Learning binder design against ribonuclease VapC

The target is bacterial ribonuclease VapC: MKLLDTNVLSALMRREPDARVVAWLDAQEPETVWTTTITVFEARYGLALLSEGRRRQALLASLEALLEDDLRWRVLPLDARAATLAAELAARRRRQGRPVDLRDTLIAGIALAHRATIVTRNRRHFADLEVDVVNPWAAD

The starting design is an 83-residue minibinder: KKSYLERHYYHLGQFYAKEILASGKVGGDKAKIVKETFKEMKEYMNDDDDDDDDDDDDDDDDEKFKKFKKLPFKLLEIYLDLQ

Predicted structure:
Amino acid sequence: MKLLDTNVLSALMRREPDARVVAWLDAQEPETVWTTTITVFEARYGLALLSEGRRRQALLASLEALLEDDLRWRVLPLDARAATLAAELAARRRRQGRPVDLRDTLIAGIALAHRATIVTRNRRHFADLEVDVVNPWAAD
Amino acid sequence: KKSYLERHYYHLGQFYAKEILASGKVGGDKAKIVKETFKEMKEYMNDDDDDDDDDDDDDDDDEKFKKFKKLPFKLLEIYLDLQ
Repeated sequence: MKLLDTNVLSALMRREPDARVVAWLDAQEPETVWTTTITVFEARYGLALLSEGRRRQALLASLEALLEDDLRWRVLPLDARAATLAAELAARRRRQGRPVDLRDTLIAGIALAHRATIVTRNRRHFADLEVDVVNPWAAD
Repeated sequence: KKSYLERHYYHLGQFYAKEILASGKVGGDKAKIVKETFKEMKEYMNDDDDDDDDDDDDDDDDEKFKKFKKLPFKLLEIYLDLQ
């Protein structure tokens, strides 16, 4: 189970998707590729901030196609267990004097609850976790 | 069966064709071009994988994909002209 973050989704949604992210995605078994409700929220929020127009409409259509056809709505929610693990992680990071990013912390909670791999451009944001972290932009 | 890029460009073409035809602003000849262009895209998505017996066809497949990739942008040009 691999959870795509917002940067990965955005790279796939572009009019011309990022070649490295595409190559990574095409190498995966489809049923292992998921995302989270946190990522869906961020993607929809980011598109809602764009000016009304053709670009925004095309990106919304790409997001809907990605979620429905490529992911088949394999979207993990922030449930009570994931929220508990996220809260414990947030508290640990705060005691260590680290900035607490709510988005990253909630995604991490979901990943911990499911022992899922996090797929992200920003591996360092999750370096303190006991889950695998993959950057599809990185060379082998 | 189809790569992510092939699915992605198909969905772009589908979006543009749907928006153009739903607008009510495109008359007979342009509406026919839009429908035929998207029909070509559908034929691409339904074709090829069952008939692939030739290793030297890799260059031909690349040319088929290059032609396919242009179709949603042809529809985009028509879509932009509706404004």

Every structure and every change in binding described here is a computed prediction, not a measurement.

Problem 1. In the binder's first helix, Tyr9 grazes target Arg15, Glu16 and Pro17, while Phe15 rests against target Gln57, Ala58 and Ala61. What does Y9V/F15K do?

Solution. The pair is predicted to weaken binding, so the starting design remains the running best. Val9 makes no lasting contact, while Lys15 meets target Glu64 and Ala65 and forms a salt bridge with Glu68. The binder shifts: its Arg7 loses a salt bridge to target Asp70, and its His8 trades hydrogen bonds with the target backbone for one with Ser62. The new charge pair may draw the helix out of place, though neither replacement is tested alone.

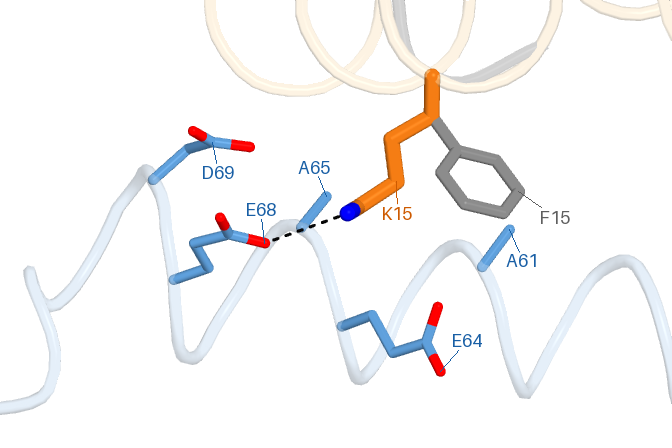
F15K near target Ala61, Glu64, Ala65, Glu68 and Asp69, with the old binder laid onto the new pose (old side chain gray, new orange, target residues blue). Each close-up shows one of several predicted models, with close polar atoms joined by dashes; a bond that most other predictions lack is treated as absent in the text.

Problem 2. Binder Tyr9 skims the target's Arg15 loop, and Leu80, in the binder's third helix, leans on target Arg54. How does Y9D/L80W fare?

Solution. It is disfavored by the calculation and dropped. Asp9 has no steady partner, Trp80 makes a backbone hydrogen bond with target Arg54, and binder Lys69 loses its salt bridge to target Glu16. An added acid near Glu16 could be responsible, but the bulky tryptophan cannot be ruled out.

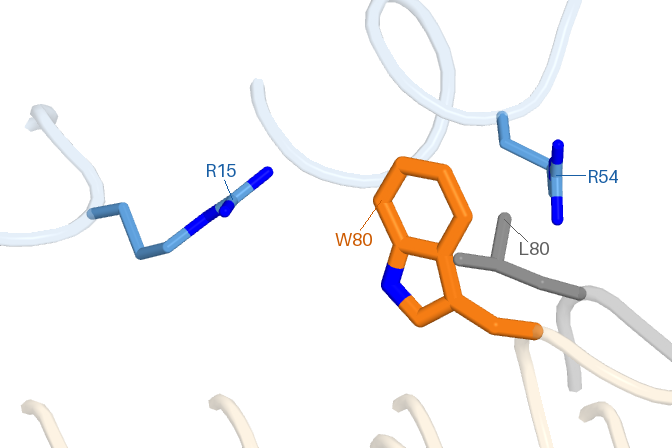
L80W with target Arg15 and Arg54.

Problem 3. His8, in the binder's first helix, hydrogen-bonds to the backbone of target Arg14 and Arg15 and lies against Pro17. What follows from H8E?

Solution. The replacement is predicted to be severely damaging and is discarded. The binder can no longer be placed reliably on the target. Histidine can donate hydrogen bonds to backbone carbonyls and a charged glutamate cannot, which probably makes it a poor partner for this loop.

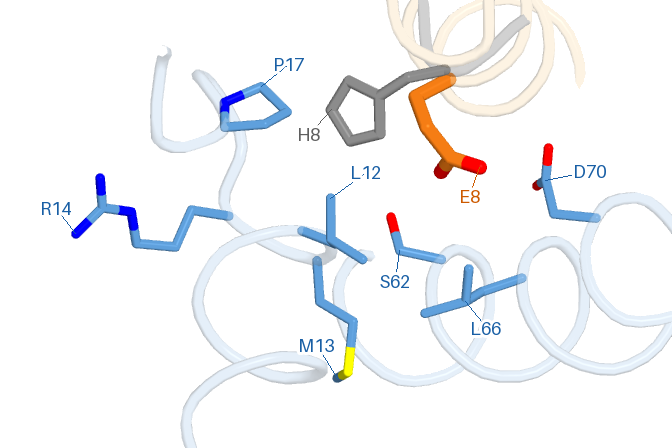
H8E laid onto the earlier pose, with target Leu12, Met13, Arg14, Pro17, Ser62, Leu66 and Asp70.

Problem 4. The binder's last residue, Gln83, only brushes target Arg54. What is the effect of Q83W?

Solution. It is predicted to be tolerated, with no gain, and is not kept. Trp83 does settle against Arg54, but a contact made from a presumably mobile chain end may be worth little.

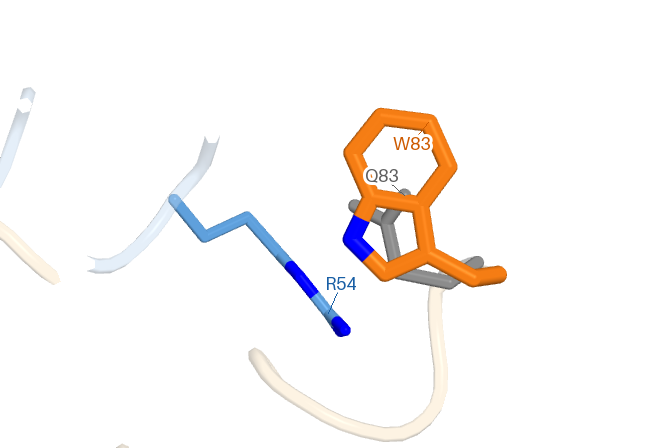
Q83W beside target Arg54.

Problem 5. Binder Leu80 presses against target Arg54 from the third helix. What happens with L80V?

Solution. Predicted binding is about the same, and leucine stays. The shorter valine hardly reaches Arg54, which suggests that this packing contributes little.

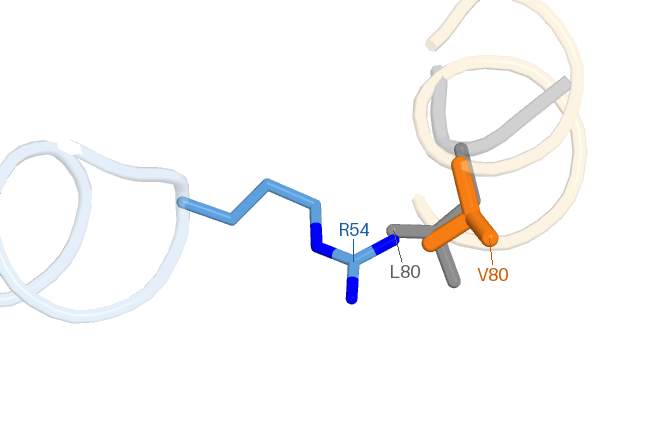
L80V beside target Arg54.

Problem 6. Arg7, in the binder's first helix, forms a salt bridge with target Asp70. How does R7H compare?

Solution. It is predicted to impair binding, so arginine is retained. His7 makes only glancing contact with Asp70. Histidine is shorter and mostly uncharged, so the missing salt bridge is the likely cost.

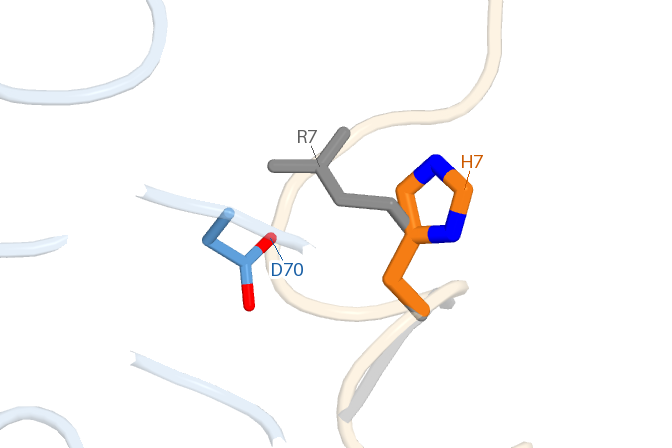
R7H beside target Asp70.

Problem 7. Binder Arg7 pairs with target Asp70, and binder Leu12, further along the same helix, touches target Arg15. What comes of R7P/L12E?

Solution. This step is predicted to diminish binding greatly and is rejected. No dependable bound arrangement emerges. Proline removes the positive charge and may distort the helix, while glutamate puts a charge at a packing position. Their shares of the loss cannot be separated.

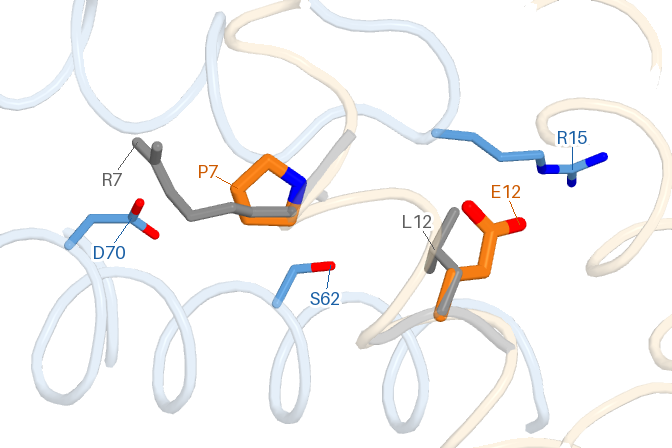
R7P/L12E laid onto the earlier pose, with target Arg15, Ser62 and Asp70.

Problem 8. Glu19, in the binder's first helix, lies just within reach of target Gln57. What does E19Q do?

Solution. The calculation is indifferent, and the running best is unchanged. Gln19 has no persistent target contact, so the charge here seems to matter little.

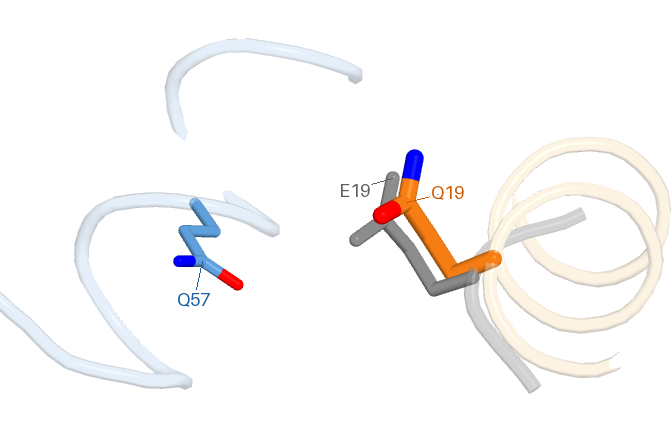
E19Q near target Gln57.

Problem 9. Early in the first helix, binder Tyr4 nestles among target Leu12, Pro17, Val22, Leu25, Leu66 and Asp70. It hydrogen-bonds to the backbone of that Leu12 and has a backbone hydrogen bond with target Asp26. Binder Leu5 covers target Pro17 and Val22. How does Y4W/L5M fare?

Solution. The pair is predicted to be tolerated, without an advantage that would carry it forward. Trp4 loses the bond to target Leu12 and the contacts with Pro17 and Val22, but keeps the rest and reaches Val33. Met5 covers what leucine did, and binder His8 now bonds to the backbone of target Leu12. The pocket apparently accepts another large aromatic ring.

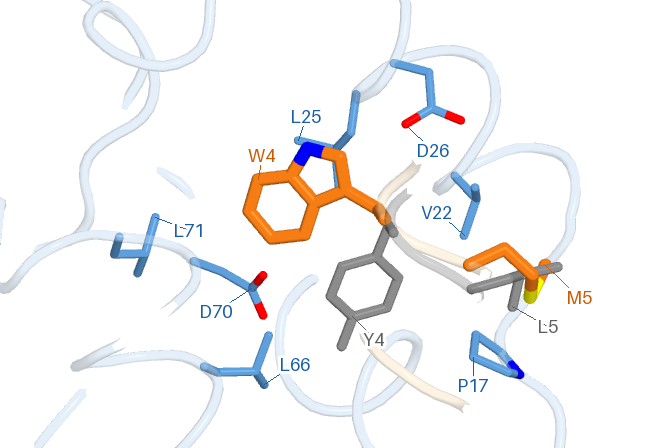
Y4W/L5M among target Pro17, Val22, Leu25, Asp26, Leu66, Asp70 and Leu71.

Problem 10. Binder Tyr4 occupies that pocket, between target Leu12, Leu25, Leu66 and Asp70. What is expected of Y4E?

Solution. It is strongly disfavored by the calculation and set aside. The model finds no convincing placement for the binder. Burying a negative charge among leucines and next to an aspartate is probably costly, as is losing the ring.

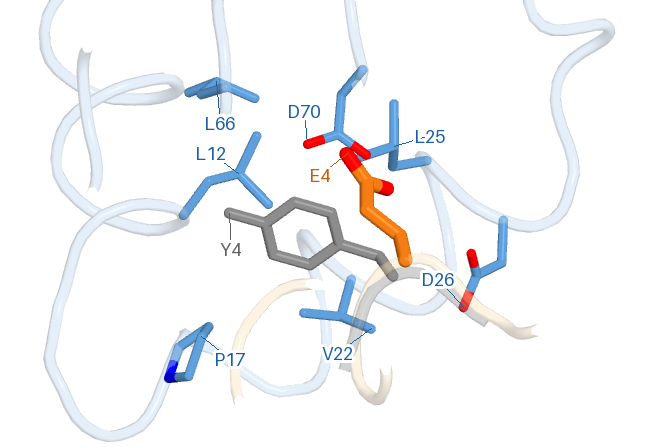
Y4E laid onto the earlier pose, with target Leu12, Pro17, Val22, Leu25, Asp26, Leu66 and Asp70.

Problem 11. Binder Tyr9 borders target Arg15, Glu16 and Pro17, and binder Phe15 covers target Gln57, Ala58 and Ala61. What does Y9D/F15K bring?

Solution. It is predicted to weaken binding sharply and is not adopted. Asp9 finds no steady contact, while Lys15 touches target Ala61 and pairs with Glu64. The binder shifts, its Ser3 and Arg7 engage target Asp26, and its His8 leaves the Arg14 loop for target Ser62. These new bonds seem not to repay that loss. Only position 9 differs from step 1, suggesting that aspartate suits it less than valine alongside Lys15.

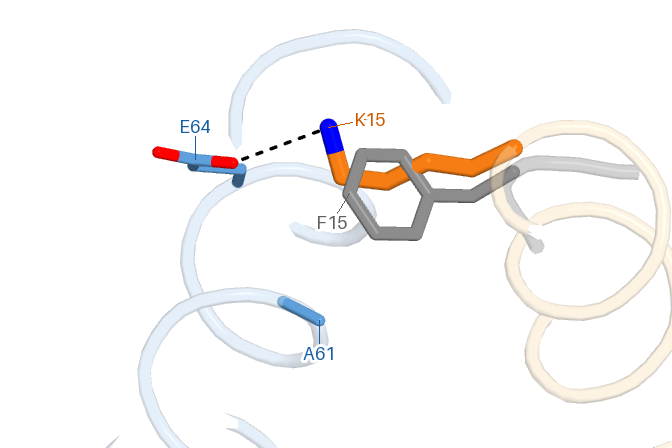
F15K with target Ala61 and Glu64, the old binder laid onto the new pose.

Problem 12. Binder Glu19 makes only faint contact with target Gln57. What happens with E19F?

Solution. The replacement is predicted to be damaging, and glutamate stays. Phe19 touches Gln57 just as faintly, so the contacts do not explain the loss. A large nonpolar ring may be less suited to this spot than glutamate or glutamine.

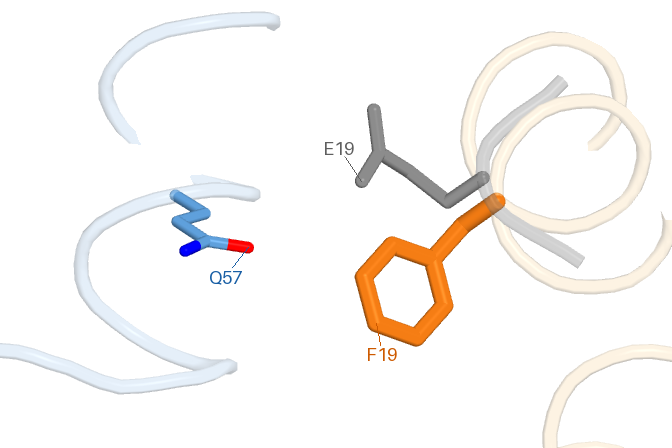
E19F near target Gln57.

Problem 13. Binder Tyr4 both fills its pocket and hydrogen-bonds to the backbone of target Leu12. How does Y4Q compare?

Solution. It is predicted to impair binding severely and is discarded. No trustworthy complex results. Glutamine is neutral, so charge alone is unlikely to explain step 10. The common loss is the large ring, which tryptophan preserves.

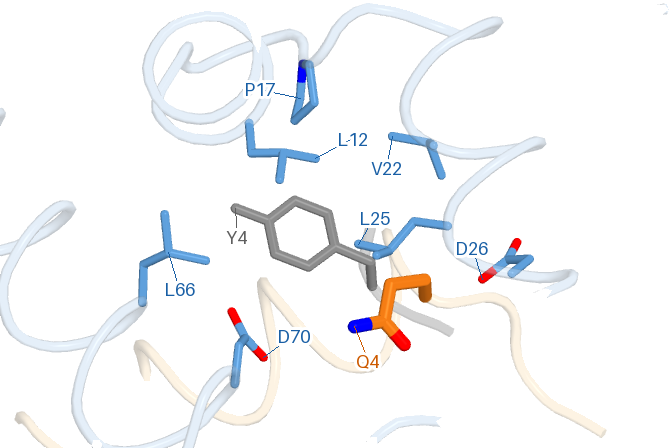
Y4Q with target Leu12, Pro17, Val22, Leu25, Asp26, Leu66 and Asp70.

Problem 14. Binder Ser3, just before the first helix, grazes target Asp26, and binder Leu80 rests on target Arg54. What is the effect of S3N/L80M?

Solution. The calculation heavily disfavors the pair, and the running best stands. The binder's position becomes uncertain, which these modest contacts do not explain. Serine often caps the start of a helix, so replacing it might disturb neighboring Tyr4, but neither replacement is isolated.

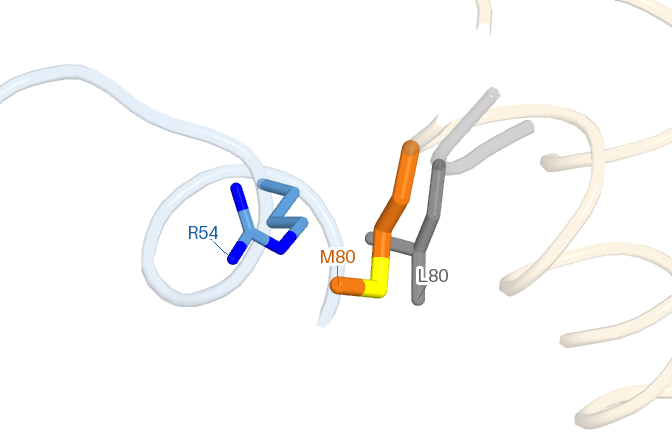
L80M beside target Arg54.

Problem 15. At the binder's two ends, Lys2 has no regular target contact and Gln83 brushes target Arg54. What does K2L/Q83N do?

Solution. The pair is predicted to boost binding, and both replacements enter the running best. Leu2 still has no steady partner and Asn83 only brushes Arg54, but binder Leu82 now lies against that arginine. This indirect gain may help, although neither replacement can be credited alone.

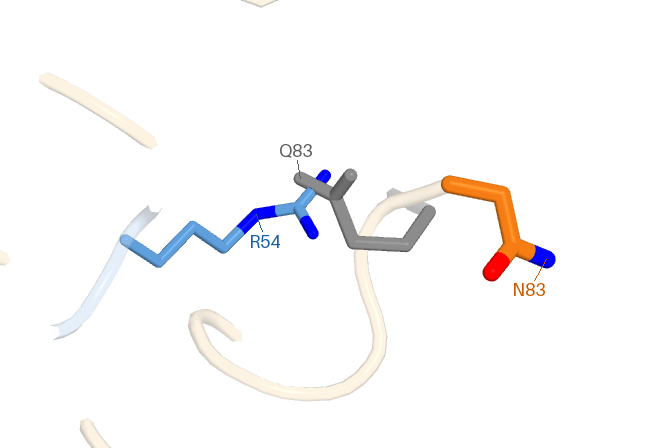
Q83N beside target Arg54.

Problem 16. In the new running best, binder Tyr4 sits among target Leu12, Pro17, Val22, Leu25 and Asp70, and binder Asn83 skims target Arg54. How does Y4L/N83D fare?

Solution. It is predicted to be highly damaging and is dropped. The binder has no well-defined docking position. Asp83 may contribute, but the other variants at position 4 suggest that leucine, though nonpolar, cannot fill the pocket as a broad ring does.

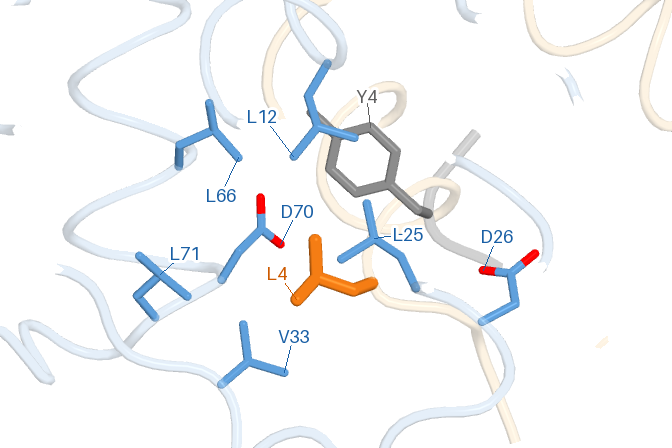
Y4L with target Leu12, Leu25, Asp26, Val33, Leu66, Asp70 and Leu71.

Problem 17. Binder Tyr9 still borders the target loop around Glu16, and binder Phe15 lies over target Gln57, Ala58 and Ala61. What follows from Y9E/F15N?

Solution. This step is predicted to diminish binding greatly and is not kept. No reliable pose is found. Asparagine probably covers the alanines poorly, and glutamate may be repelled by target Glu16. Because Phe15 is only ever replaced together with Tyr9, its own importance remains an inference.

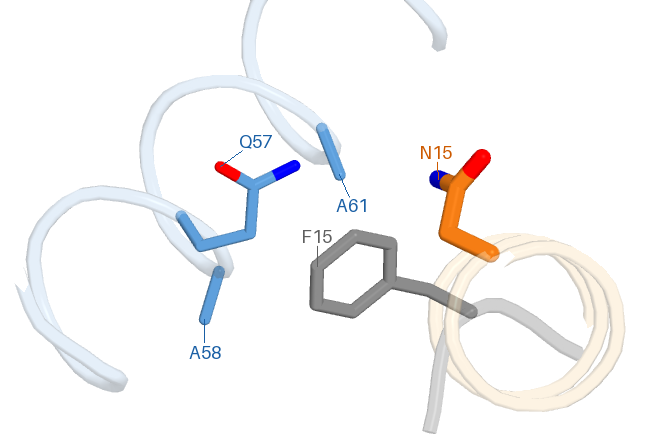
F15N with target Gln57, Ala58 and Ala61.

Problem 18. Phe73, in the binder's third helix, contacts target Arg15 and Glu16. What happens with F73L?

Solution. It is predicted to be neutral, and phenylalanine stays. Leu73 loses steady contact with the target, while binder Tyr9 gains a hydrogen bond to the backbone of target Arg15. Either the two changes offset each other or the ring adds little.

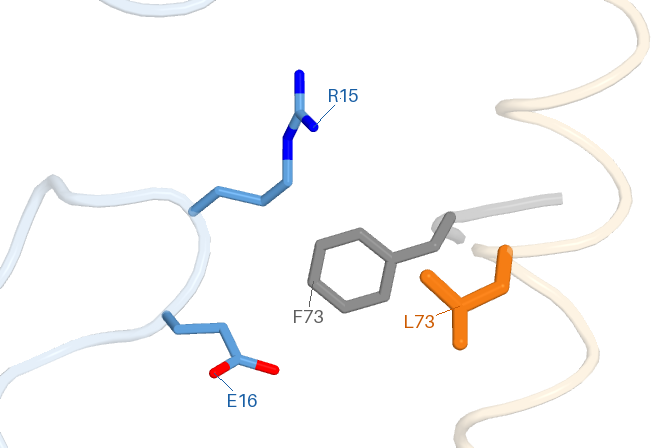
F73L near target Arg15 and Glu16.

Problem 19. Pro72, also in the binder's third helix, has no lasting contact with the target. What does P72H do?

Solution. It is predicted to strengthen binding and joins the running best. His72 makes no steady contact either. Elsewhere, binder Leu12 gains packing against target Ala61 and Ser62, while binder His8 loses its bond to target Arg15 and binder Phe15 leaves target Ala58. Removing a proline may steady the helix and let the binder reseat, though the contacts alone do not settle the cause.

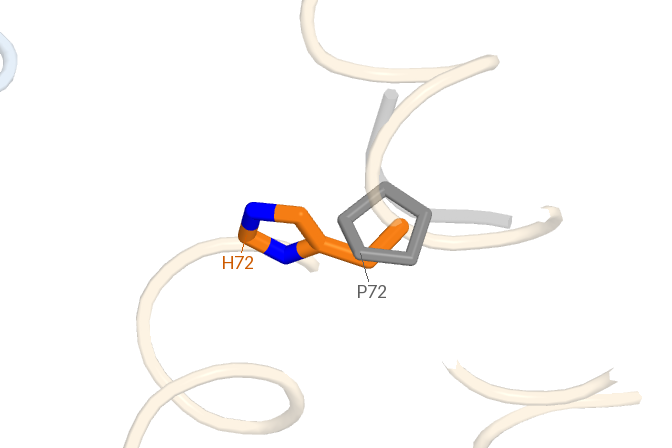
P72H, with no target residue near enough to be drawn.

The overall best design carries K2L/P72H/Q83N and is predicted to bind far better than the start, with a confidently modelled interface. Its sequence is: KLSYLERHYYHLGQFYAKEILASGKVGGDKAKIVKETFKEMKEYMNDDDDDDDDDDDDDDDDEKFKKFKKLHFKLLEIYLDLN

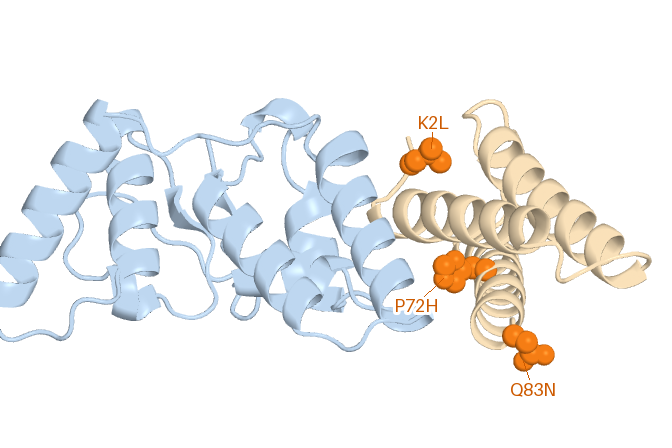
The whole final complex, with the target pale blue, the binder pale orange and the side chains that differ from the start as orange spheres.

The predictions favor a binder that holds VapC mainly through its first helix. Position 4 calls for a large aromatic side chain, tyrosine or apparently tryptophan, in the pocket around target Leu12, Leu25 and Leu66, with a nonpolar neighbor at position 5 over target Pro17 and Val22. Arginine is favored at 7 to reach target Asp70, and histidine at 8 to bond to the target backbone at Arg14. Less certainly, binder Leu12 and Phe15 are best kept as nonpolar cover around target Ala61. Binder His11 and Lys69 pair with target Asp69 and Glu16, respectively, but are untested.

The calculations disfavor smaller or charged replacements for Tyr4, glutamate at 8, loss of the arginine at 7 and phenylalanine at 19. Acids at 9, polar residues at 15, R7P/L12E and S3N/L80M also look best avoided, though that evidence comes from paired replacements. Adding or trimming packing at 73, 80 or 83 alone changes little. The predicted gains come from positions with little or no target contact, so the favored approach is to preserve the first helix's anchors while refining the chain ends and keeping proline out of the third helix.